# Design review: a minibinder for a bacterial DUF6883 domain

The surface covered by the binder ran from a short, largely charged helix, past a histidine-bearing loop, and onto a group of strands with a mix of charged and nonpolar side chains. It belonged to a bacterial DUF6883 domain-containing protein, and the binder was 85 residues long. All structures and effects on binding here were predicted by a model, and none was measured.

Target sequence: MSGAASREAPIFHNMSDAVVSEAKVRDYLLATSHPDGRGKATFFLARGFTPQDWHEMADALRAQGSENPVERYESTPYGRKIIVRCHMVTPDGRNPCILTVWMEEDGKPIRLVTAYPG

Starting binder: MIEKAKELLKKMKEIYKKYEENKKEFNKFPDQLDALDVDEFWGYMKRLERLIESGDEIDEKEFNEILDNFKEFSEKFFELLKILQ

Predicted structure:
């Protein structure tokens, strides 16, 4: 008899080879000047990430995507989104719950679409 | 290489301006908008600006990465723009 809250095994997706580009991290998620990304940048900068070390954030995002269960998949005409919630390791040690959105298109590596506090 | 980069940046800025002018209409097509990934395009545009402003020689692989993003974005963008017309 299962005592777990879920009766299905969690699904994990390996994001270790997913594309998390400099443009996405340095020039969107950490860019307070971005027209639609300022709030996200404020949040992630406060967690101790820096634009100069964007690779560290890219690695943290891939780890968050790999080490937490998939919350859901969403089908689109261009492929599917993979949504992963929660804990991301951050330099300030708060390790907040964030939501990451990944895109899987045929013939391409998985890529990060966005990330935000969850 | 610097001349090609400046020409590409000009084209990227022109497309981004067209996106801004039609932003409300694009918001009616959220799946297409997600696939277009305007936020990443903006990031690549700013990266190219920095490379040009630095005065250093632009690495060919780095330029081609930006160019590839531009080509994919442009194709999807103009396809979506035709739907709005």
């Amino acid at each position: 008899m299962s005592g777990a809250a879920s009766r299905e095994a969690p699904i994990f997706h390996n994001m270790s080879d997913a594309v998390v580009s400099e443009a996405k991290v340095r020039d969107y998620l950490l860019a307070t000047s971005h027209p639609d990304g300022r709030g996200k940048a404020t949040f992630f900068l406060a967690r101790g990430f820096t634009p100069q070390d964007w690779h560290e954030m890219a690695d943290a995002l891939r780890a968050q995507g790999s080490e937490n269960p998939v919350e859901r998949y969403e089908s689109t005409p261009y492929g599917r989104k993979i949504i992963v919630r929660c804990h991301m390791v951050t330099p300030d040690g708060r390790n907040p719950c964030i939501l990451t959105v990944w895109m899987e298109e045929d013939g391409k590596p998985i890529r990060l679409v966005t990330a935000y506090p969850g | 290489m610097i001349e090609k980069a400046k020409e590409l940046l000009k084209k990227m800025k022109e497309i981004y301006k067209k996106y801004e002018e039609n932003k409300k209409e694009f918001n009616k097509f959220p799946d297409q908008l997600d696939a277009l990934d305007v936020d990443e395009f903006w990031g690549y545009m700013k990266r190219l600006e920095r490379l040009i402003e630095s005065g250093d020689e632009i690495d060919e692989k780095e330029f081609n990465e930006i160019l590839d993003n531009f080509k994919e974005f442009s194709e999807k963008f103009f396809e979506l723009l035709k739907i709005l017309q």

Each trial was compared with the template, meaning the best design up to that point.

## Trial 1: D31N

D31N replaced an aspartate in the binder's second helix. Its original contacts were unknown, since the starting design could not be placed reliably on the target. Predicted binding was improved, and the variant became the template. Asn31 hydrogen-bonded to target Lys81 and the backbone of Ser75, and rested against Thr76. An amide can donate hydrogen bonds as well as accept them, which may have suited this strand better than a carboxylate.

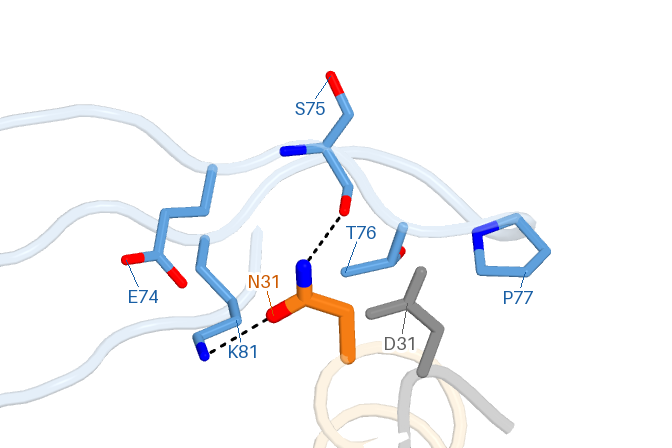
D31N beside target Ser75, Thr76 and Lys81, with the old side chain in gray, the new one in orange and target residues in blue. Here and below, any dashes link polar atoms that lie close in one sampled model; the discussion ignores those that don't recur across predictions.

## Trial 2: E40D

Binder Glu40, in the third helix, had a hydrogen bond to target Ser21 and a salt bridge to Lys24. With E40D, predicted affinity fell and the binder's placement became uncertain. Aspartate kept the charge but was probably too short to serve the same partners.

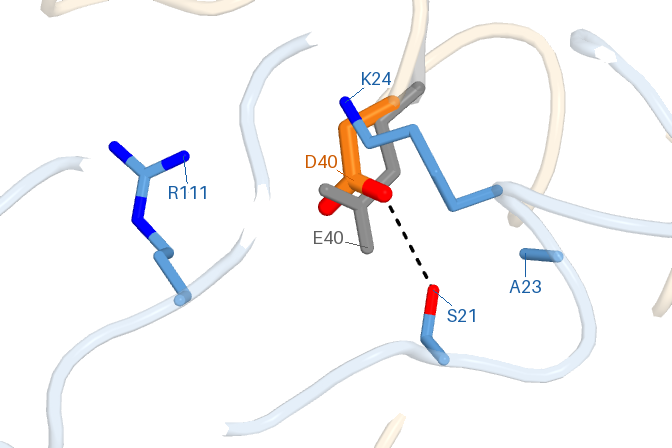
E40D near target Ser21, Ala23 and Lys24.

## Trial 3: R47N

Farther along that helix, binder Arg47 formed a salt bridge with target Glu22. The computed effect of R47N was detrimental. Asn47 hydrogen-bonded to target Arg26 instead, binder Arg50 ended up near that same positive charge, and binder Asp39 and Glu40 each lost a polar contact. A short, neutral amide seemed a poor replacement for a long cation facing an acid.

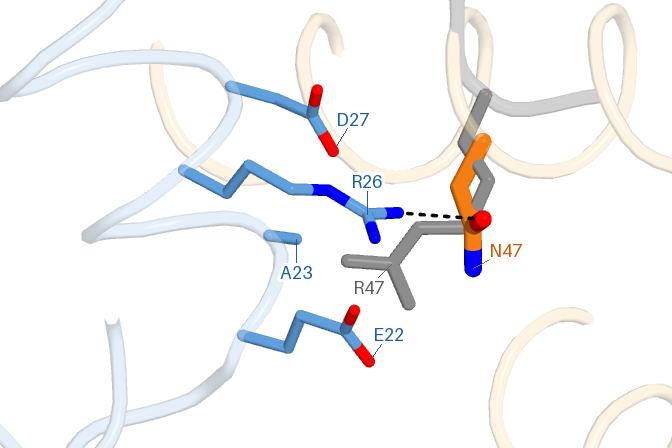
R47N with target Glu22, Arg26 and Asp27.

## Trial 4: D34E and K76R

Both substitutions conserved charge. Binder Asp34, in the second helix, touched target Val113 and paired with Lys81. Binder Lys76, in the fourth, lay against target Tyr78 and paired with Glu105, close to the like charges of Lys108 and Arg111.

Modelled binding was improved, and both substitutions entered the template. Glu34 kept the Lys81 salt bridge despite approaching target Glu74, while Arg76 retained the lysine's partners. Binder Ala35 gained contact with target Thr76, although binder Glu40 lost its salt bridge and Glu79 its hydrogen bond to target Tyr78. The longer side chains may have seated the binder better, but their contributions could not be separated.

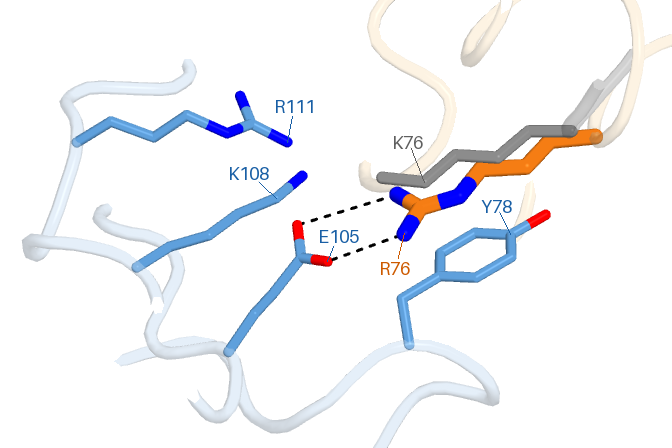
K76R among target Tyr78, Glu105, Lys108 and Arg111.

## Trial 5: E40Q and G43N

Binder Glu40 still contacted target Ser21 and Lys24, while Gly43, a turn away, only grazed target Ala23 and Asp27. With E40Q and G43N, predicted affinity dropped. Asn43 found the backbone of Ala23, but Gln40 made little contact. Binder Tyr44 left Ala23, and binder Arg50 lost its salt bridge to Asp27. A side chain in place of glycine may have pushed the helices apart, though either substitution could have been responsible.

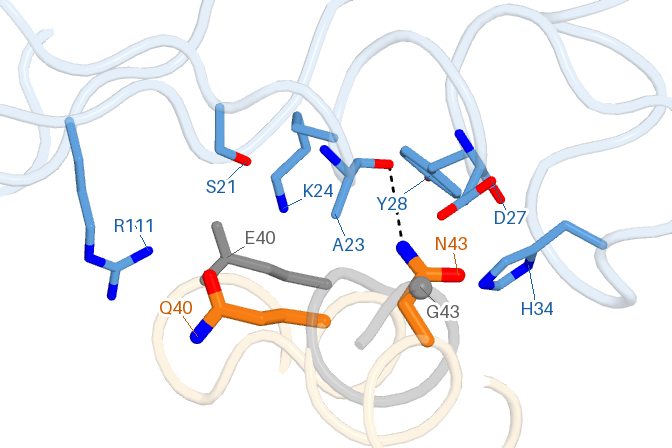
G43N and E40Q opposite target Ser21, Ala23, Lys24 and Asp27.

## Trial 6: Q32Y and R76L

Binder Gln32 rested on target Pro77, and binder Arg76 contacted target Tyr78 and Glu105. The predicted effect of Q32Y with R76L was severely detrimental, leaving no dependable binding mode. Leucine could not replace the salt bridge to Glu105, and tyrosine may have crowded Pro77. The pairing left the cause open.

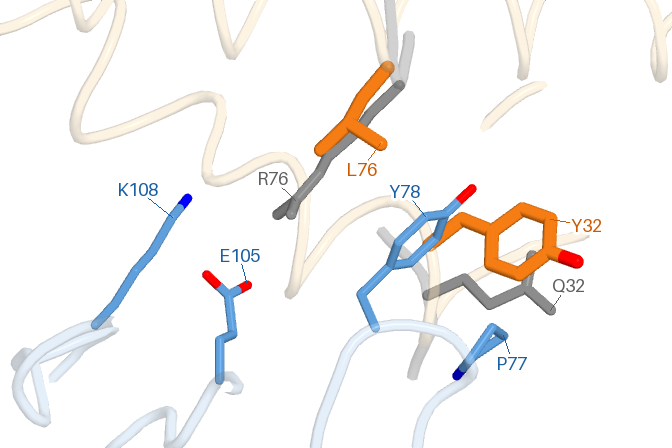
R76L and Q32Y near target Pro77, Tyr78 and Glu105.

## Trial 7: D39M and E40I

Binder Asp39, in the third helix, hydrogen-bonded to target Tyr28 and lay against His34, with which it also shared a backbone hydrogen bond. Neighboring Glu40 touched target Ser21 and Lys24. Under D39M and E40I, predicted binding was greatly impaired, and the model could not settle on a complex. Neither new side chain could hydrogen-bond, a plausible cost that could not be assigned to one position.

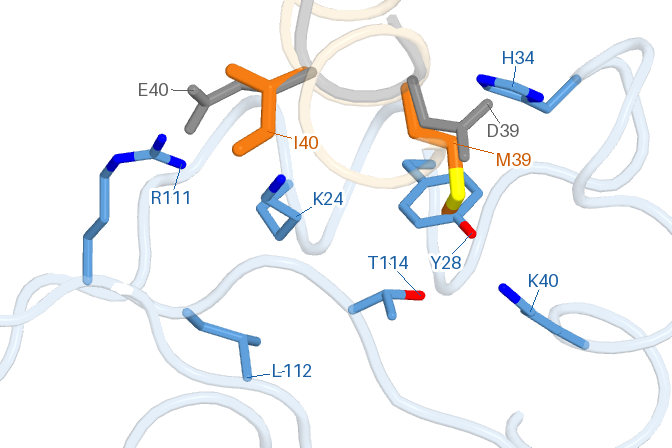
D39M and E40I, laid onto the earlier design's pose, near target Lys24, Tyr28 and His34.

## Trial 8: A35E and R50M

Binder Ala35, in the second helix, nestled among target Thr76, Tyr78 and Met103. Binder Arg50, in the third, paired with target Asp27. With A35E and R50M, computed affinity fell sharply and the docking became unreliable. Forcing a charge into a snug, largely nonpolar site could explain this, as could removing the salt bridge.

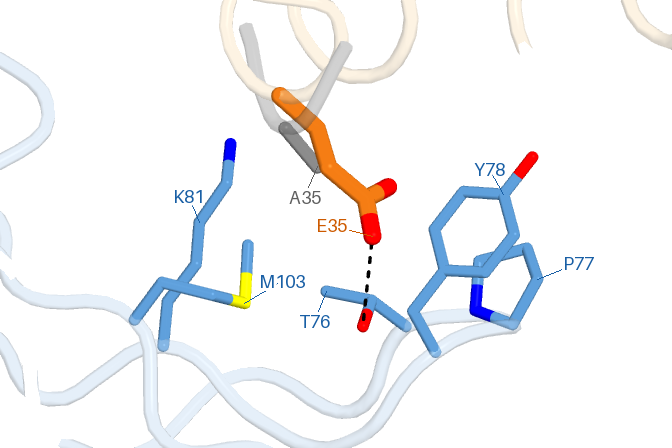
A35E beside target Thr76, Tyr78 and Met103.

## Trial 9: R76Y

R76Y replaced the binder arginine that lay against target Tyr78 and paired with Glu105. Its modelled effect was strongly detrimental, and no trustworthy placement emerged. With both lysine and arginine accommodated earlier, this single substitution suggested that a flexible cation reaching Glu105 mattered more than relief from the positive charges nearby.

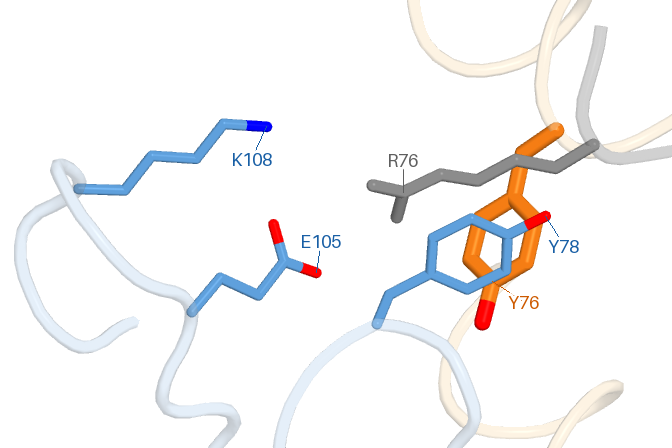
R76Y with target Tyr78, Glu105 and Lys108.

## Trial 10: N31Q

Binder Asn31 hydrogen-bonded to target Lys81 and the Ser75 backbone. Under N31Q, binding was predicted to be impaired. Gln31 made neither bond and merely brushed target Glu74. The extra methylene probably carried the amide past its partners, so length appeared to matter along with chemistry.

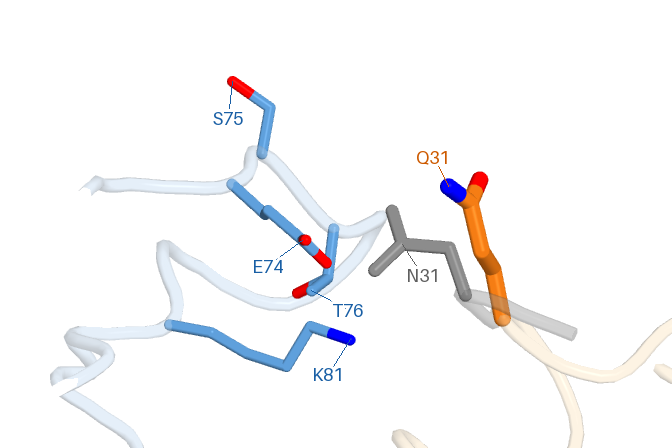
N31Q near target Glu74, Ser75 and Lys81.

## Trial 11: E34Q

Binder Glu34 paired with target Lys81 but sat near the negative charge of Glu74. With E34Q, predicted affinity stayed about where it was, and the template kept glutamate. Gln34 hydrogen-bonded to Lys81 and touched target Val101 and Val113. Reduced repulsion and the added packing may have offset the lost salt bridge.

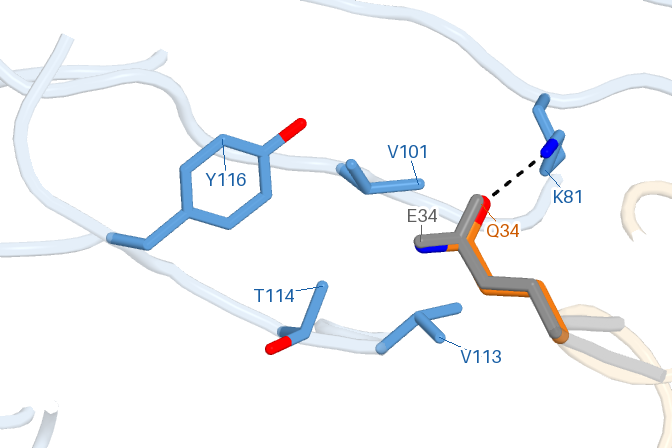
E34Q with target Lys81, Val101 and Val113.

## Trial 12: E40L

E40L replaced the binder glutamate that hydrogen-bonded to target Ser21 and leaned on Lys24. The predicted effect was favorable, and the substitution joined the template. Leu40 covered target Ala23 and Lys24, while binder Arg47 gained contact with Ala23 and a salt bridge to target Asp27.

The alanine methyl and the lysine's hydrocarbon stem probably offered a small nonpolar patch, which leucine fitted better than the polar residues tried. Isoleucine had been tested only alongside D39M, so its own fit remained unknown.

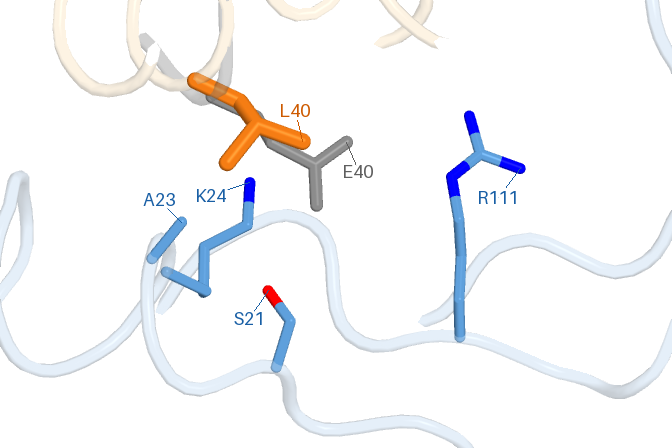
E40L beside target Ser21, Ala23 and Lys24.

## Trial 13: D39L

Binder Asp39 engaged target Tyr28 and His34, though it lay near the like-charged Asp36. Under D39L, computed binding was severely impaired and the binder lost any well-defined position. Leucine is close to aspartate in shape but cannot accept the tyrosine's hydrogen bond. That polar contact apparently outweighed the repulsion, and its loss might also have explained trial 7.

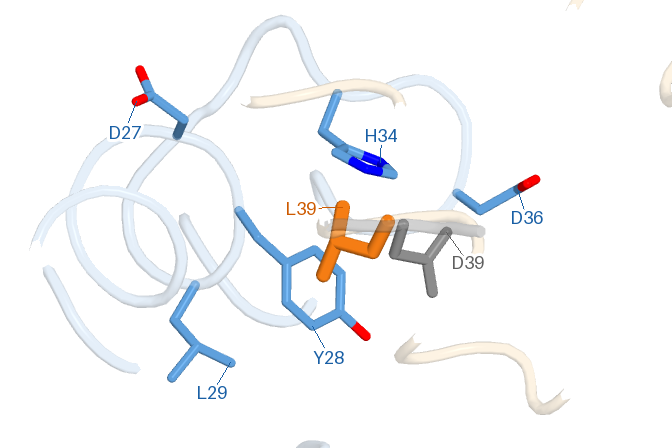
D39L, laid onto the earlier design's pose, near target Tyr28, His34 and Asp36.

## Trial 14: R47S and D56I

Binder Arg47 lay across target Glu22 and Ala23 and paired with Asp27, whereas binder Asp56, in a loop, had no lasting target contact. With R47S and D56I, predicted affinity fell steeply. Ser47 managed only a hydrogen bond to Asp27, and Ile56 stayed off the interface. Other contacts shifted, with binder Leu40 leaving Ala23 and binder Trp42 leaving target Ser33. Losing the arginine's reach and charge was the likelier cause, although the loop substitution could have contributed.

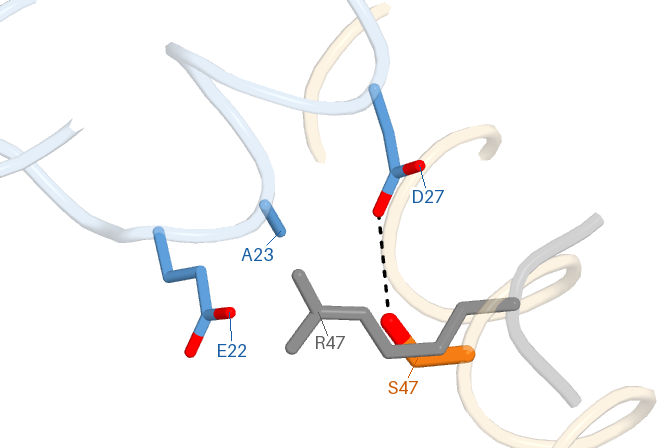
R47S opposite target Glu22, Ala23 and Asp27.

## Trial 15: F29N and E62K

Neither binder Phe29, in a loop, nor binder Glu62, in the fourth helix, touched the target consistently. The computed effect of F29N with E62K was favorable, and both were carried forward. The new side chains also stayed clear of the target, so contacts did not explain the gain.

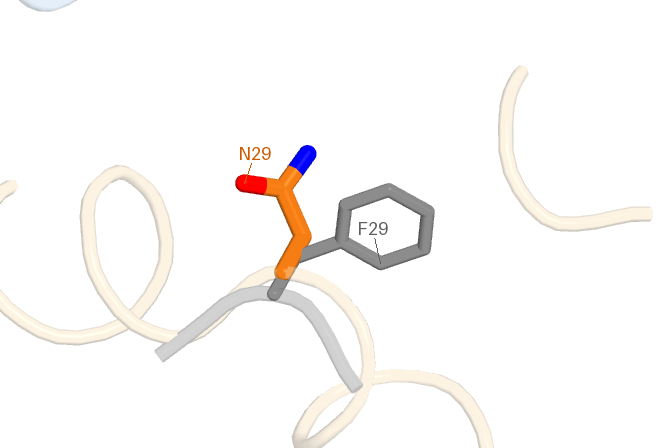
F29N, with no target residue close enough to be drawn.

## Trial 16: F41Y and E79D

Binder Phe41 and Glu79, in the third and fourth helices, had no persistent target contacts in this template. Predicted binding under F41Y and E79D was impaired. Neither replacement engaged the target, yet binder Gln32 lost its hold on target Tyr78, and binder Ala35 parted from target Met103. One or both substitutions may have nudged the second helix indirectly.

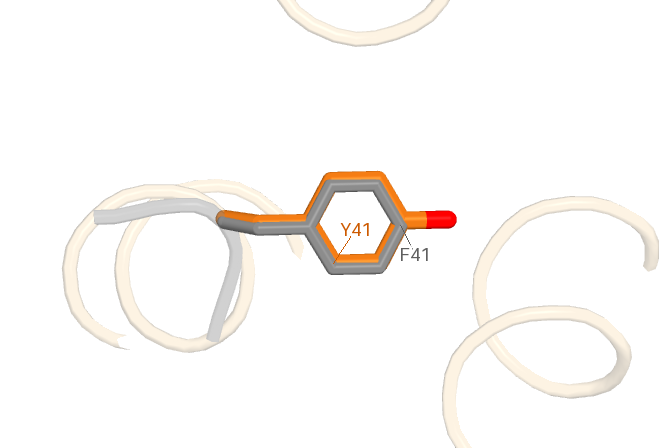
F41Y, with no target residue near enough to appear.

## Trial 17: Q32M and R47L

Binder Gln32 touched target Pro77 and hydrogen-bonded to Tyr78. Binder Arg47 by now paired with both target Glu22 and Asp27. With Q32M and R47L, modelled affinity dropped markedly. Met32 only skimmed Pro77, and Leu47 scarcely reached the target helix. Binder Lys46 met Asp27 and binder Arg50 paired with Glu22, apparently without making up the loss. Both substitutions removed polar contacts, so either could have been costly.

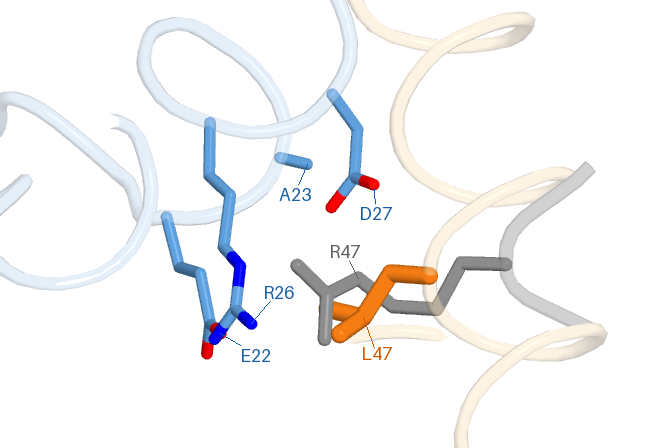
R47L facing target Glu22, Ala23 and Asp27.

## Trial 18: R47L and E79D

This trial paired R47L, at the arginine bridging target Glu22 and Asp27, with E79D, at a binder position without a steady contact. The predicted effect was strongly detrimental. Leu47 again made only glancing contact, and Asp79 no lasting one. Binder Gln32 let go of target Tyr78, as in the other variant containing E79D. Although R47L was never tested alone, its presence in two large losses pointed to the missing salt bridges.

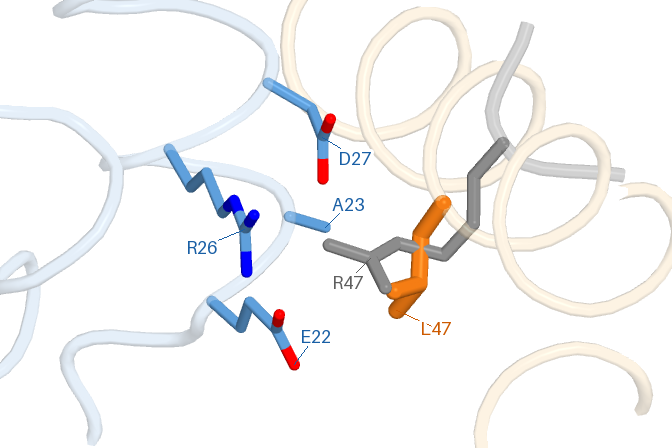
R47L near target Glu22, Arg26 and Asp27.

## The final design

The best design was the template from trial 15, carrying F29N, D31N, D34E, E40L, E62K and K76R. It was predicted to bind far better than the start, with a confidently modelled interface.

Final binder: MIEKAKELLKKMKEIYKKYEENKKEFNKNPNQLEALDVDLFWGYMKRLERLIESGDEIDEKKFNEILDNFKEFSERFFELLKILQ

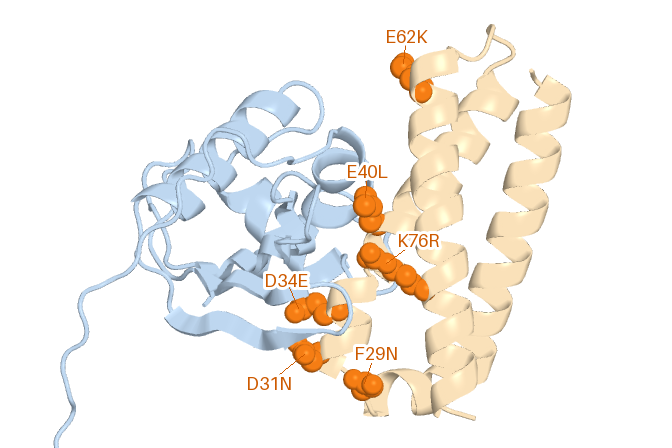
The final complex, with the target in pale blue, the binder in pale orange and side chains that differ from the start as orange spheres.

## What the predictions favored

Against the target's strands, the predictions favored asparagine at binder position 31, sized to reach Lys81 and the Ser75 backbone. Position 34 accepted glutamate or glutamine as a partner for Lys81. Position 76 called for a long cation directed at target Glu105. Binder Gln32 and Ala35 fitted around target Tyr78, though neither was varied alone.

Along the target's helix, they favored aspartate at binder position 39 for Tyr28 and His34, leucine at 40 over Ala23 and Lys24, and arginine at 47 between Glu22 and Asp27. Binder Arg50 added a salt bridge to Asp27, Trp42 covered the target's His34 loop, and Asp37 paired with target Lys24 and Arg111, but their individual worth was not established.

The predictions argued against removing the charge at binder positions 39, 47 or 76, lengthening Asn31, or putting aspartate at 40. Larger side chains at 35 and 43 were suspect, on the weaker evidence of paired substitutions. Of the polar interface residues exchanged for hydrophobic ones, only Glu40 yielded a predicted gain, where leucine found nonpolar surface to cover.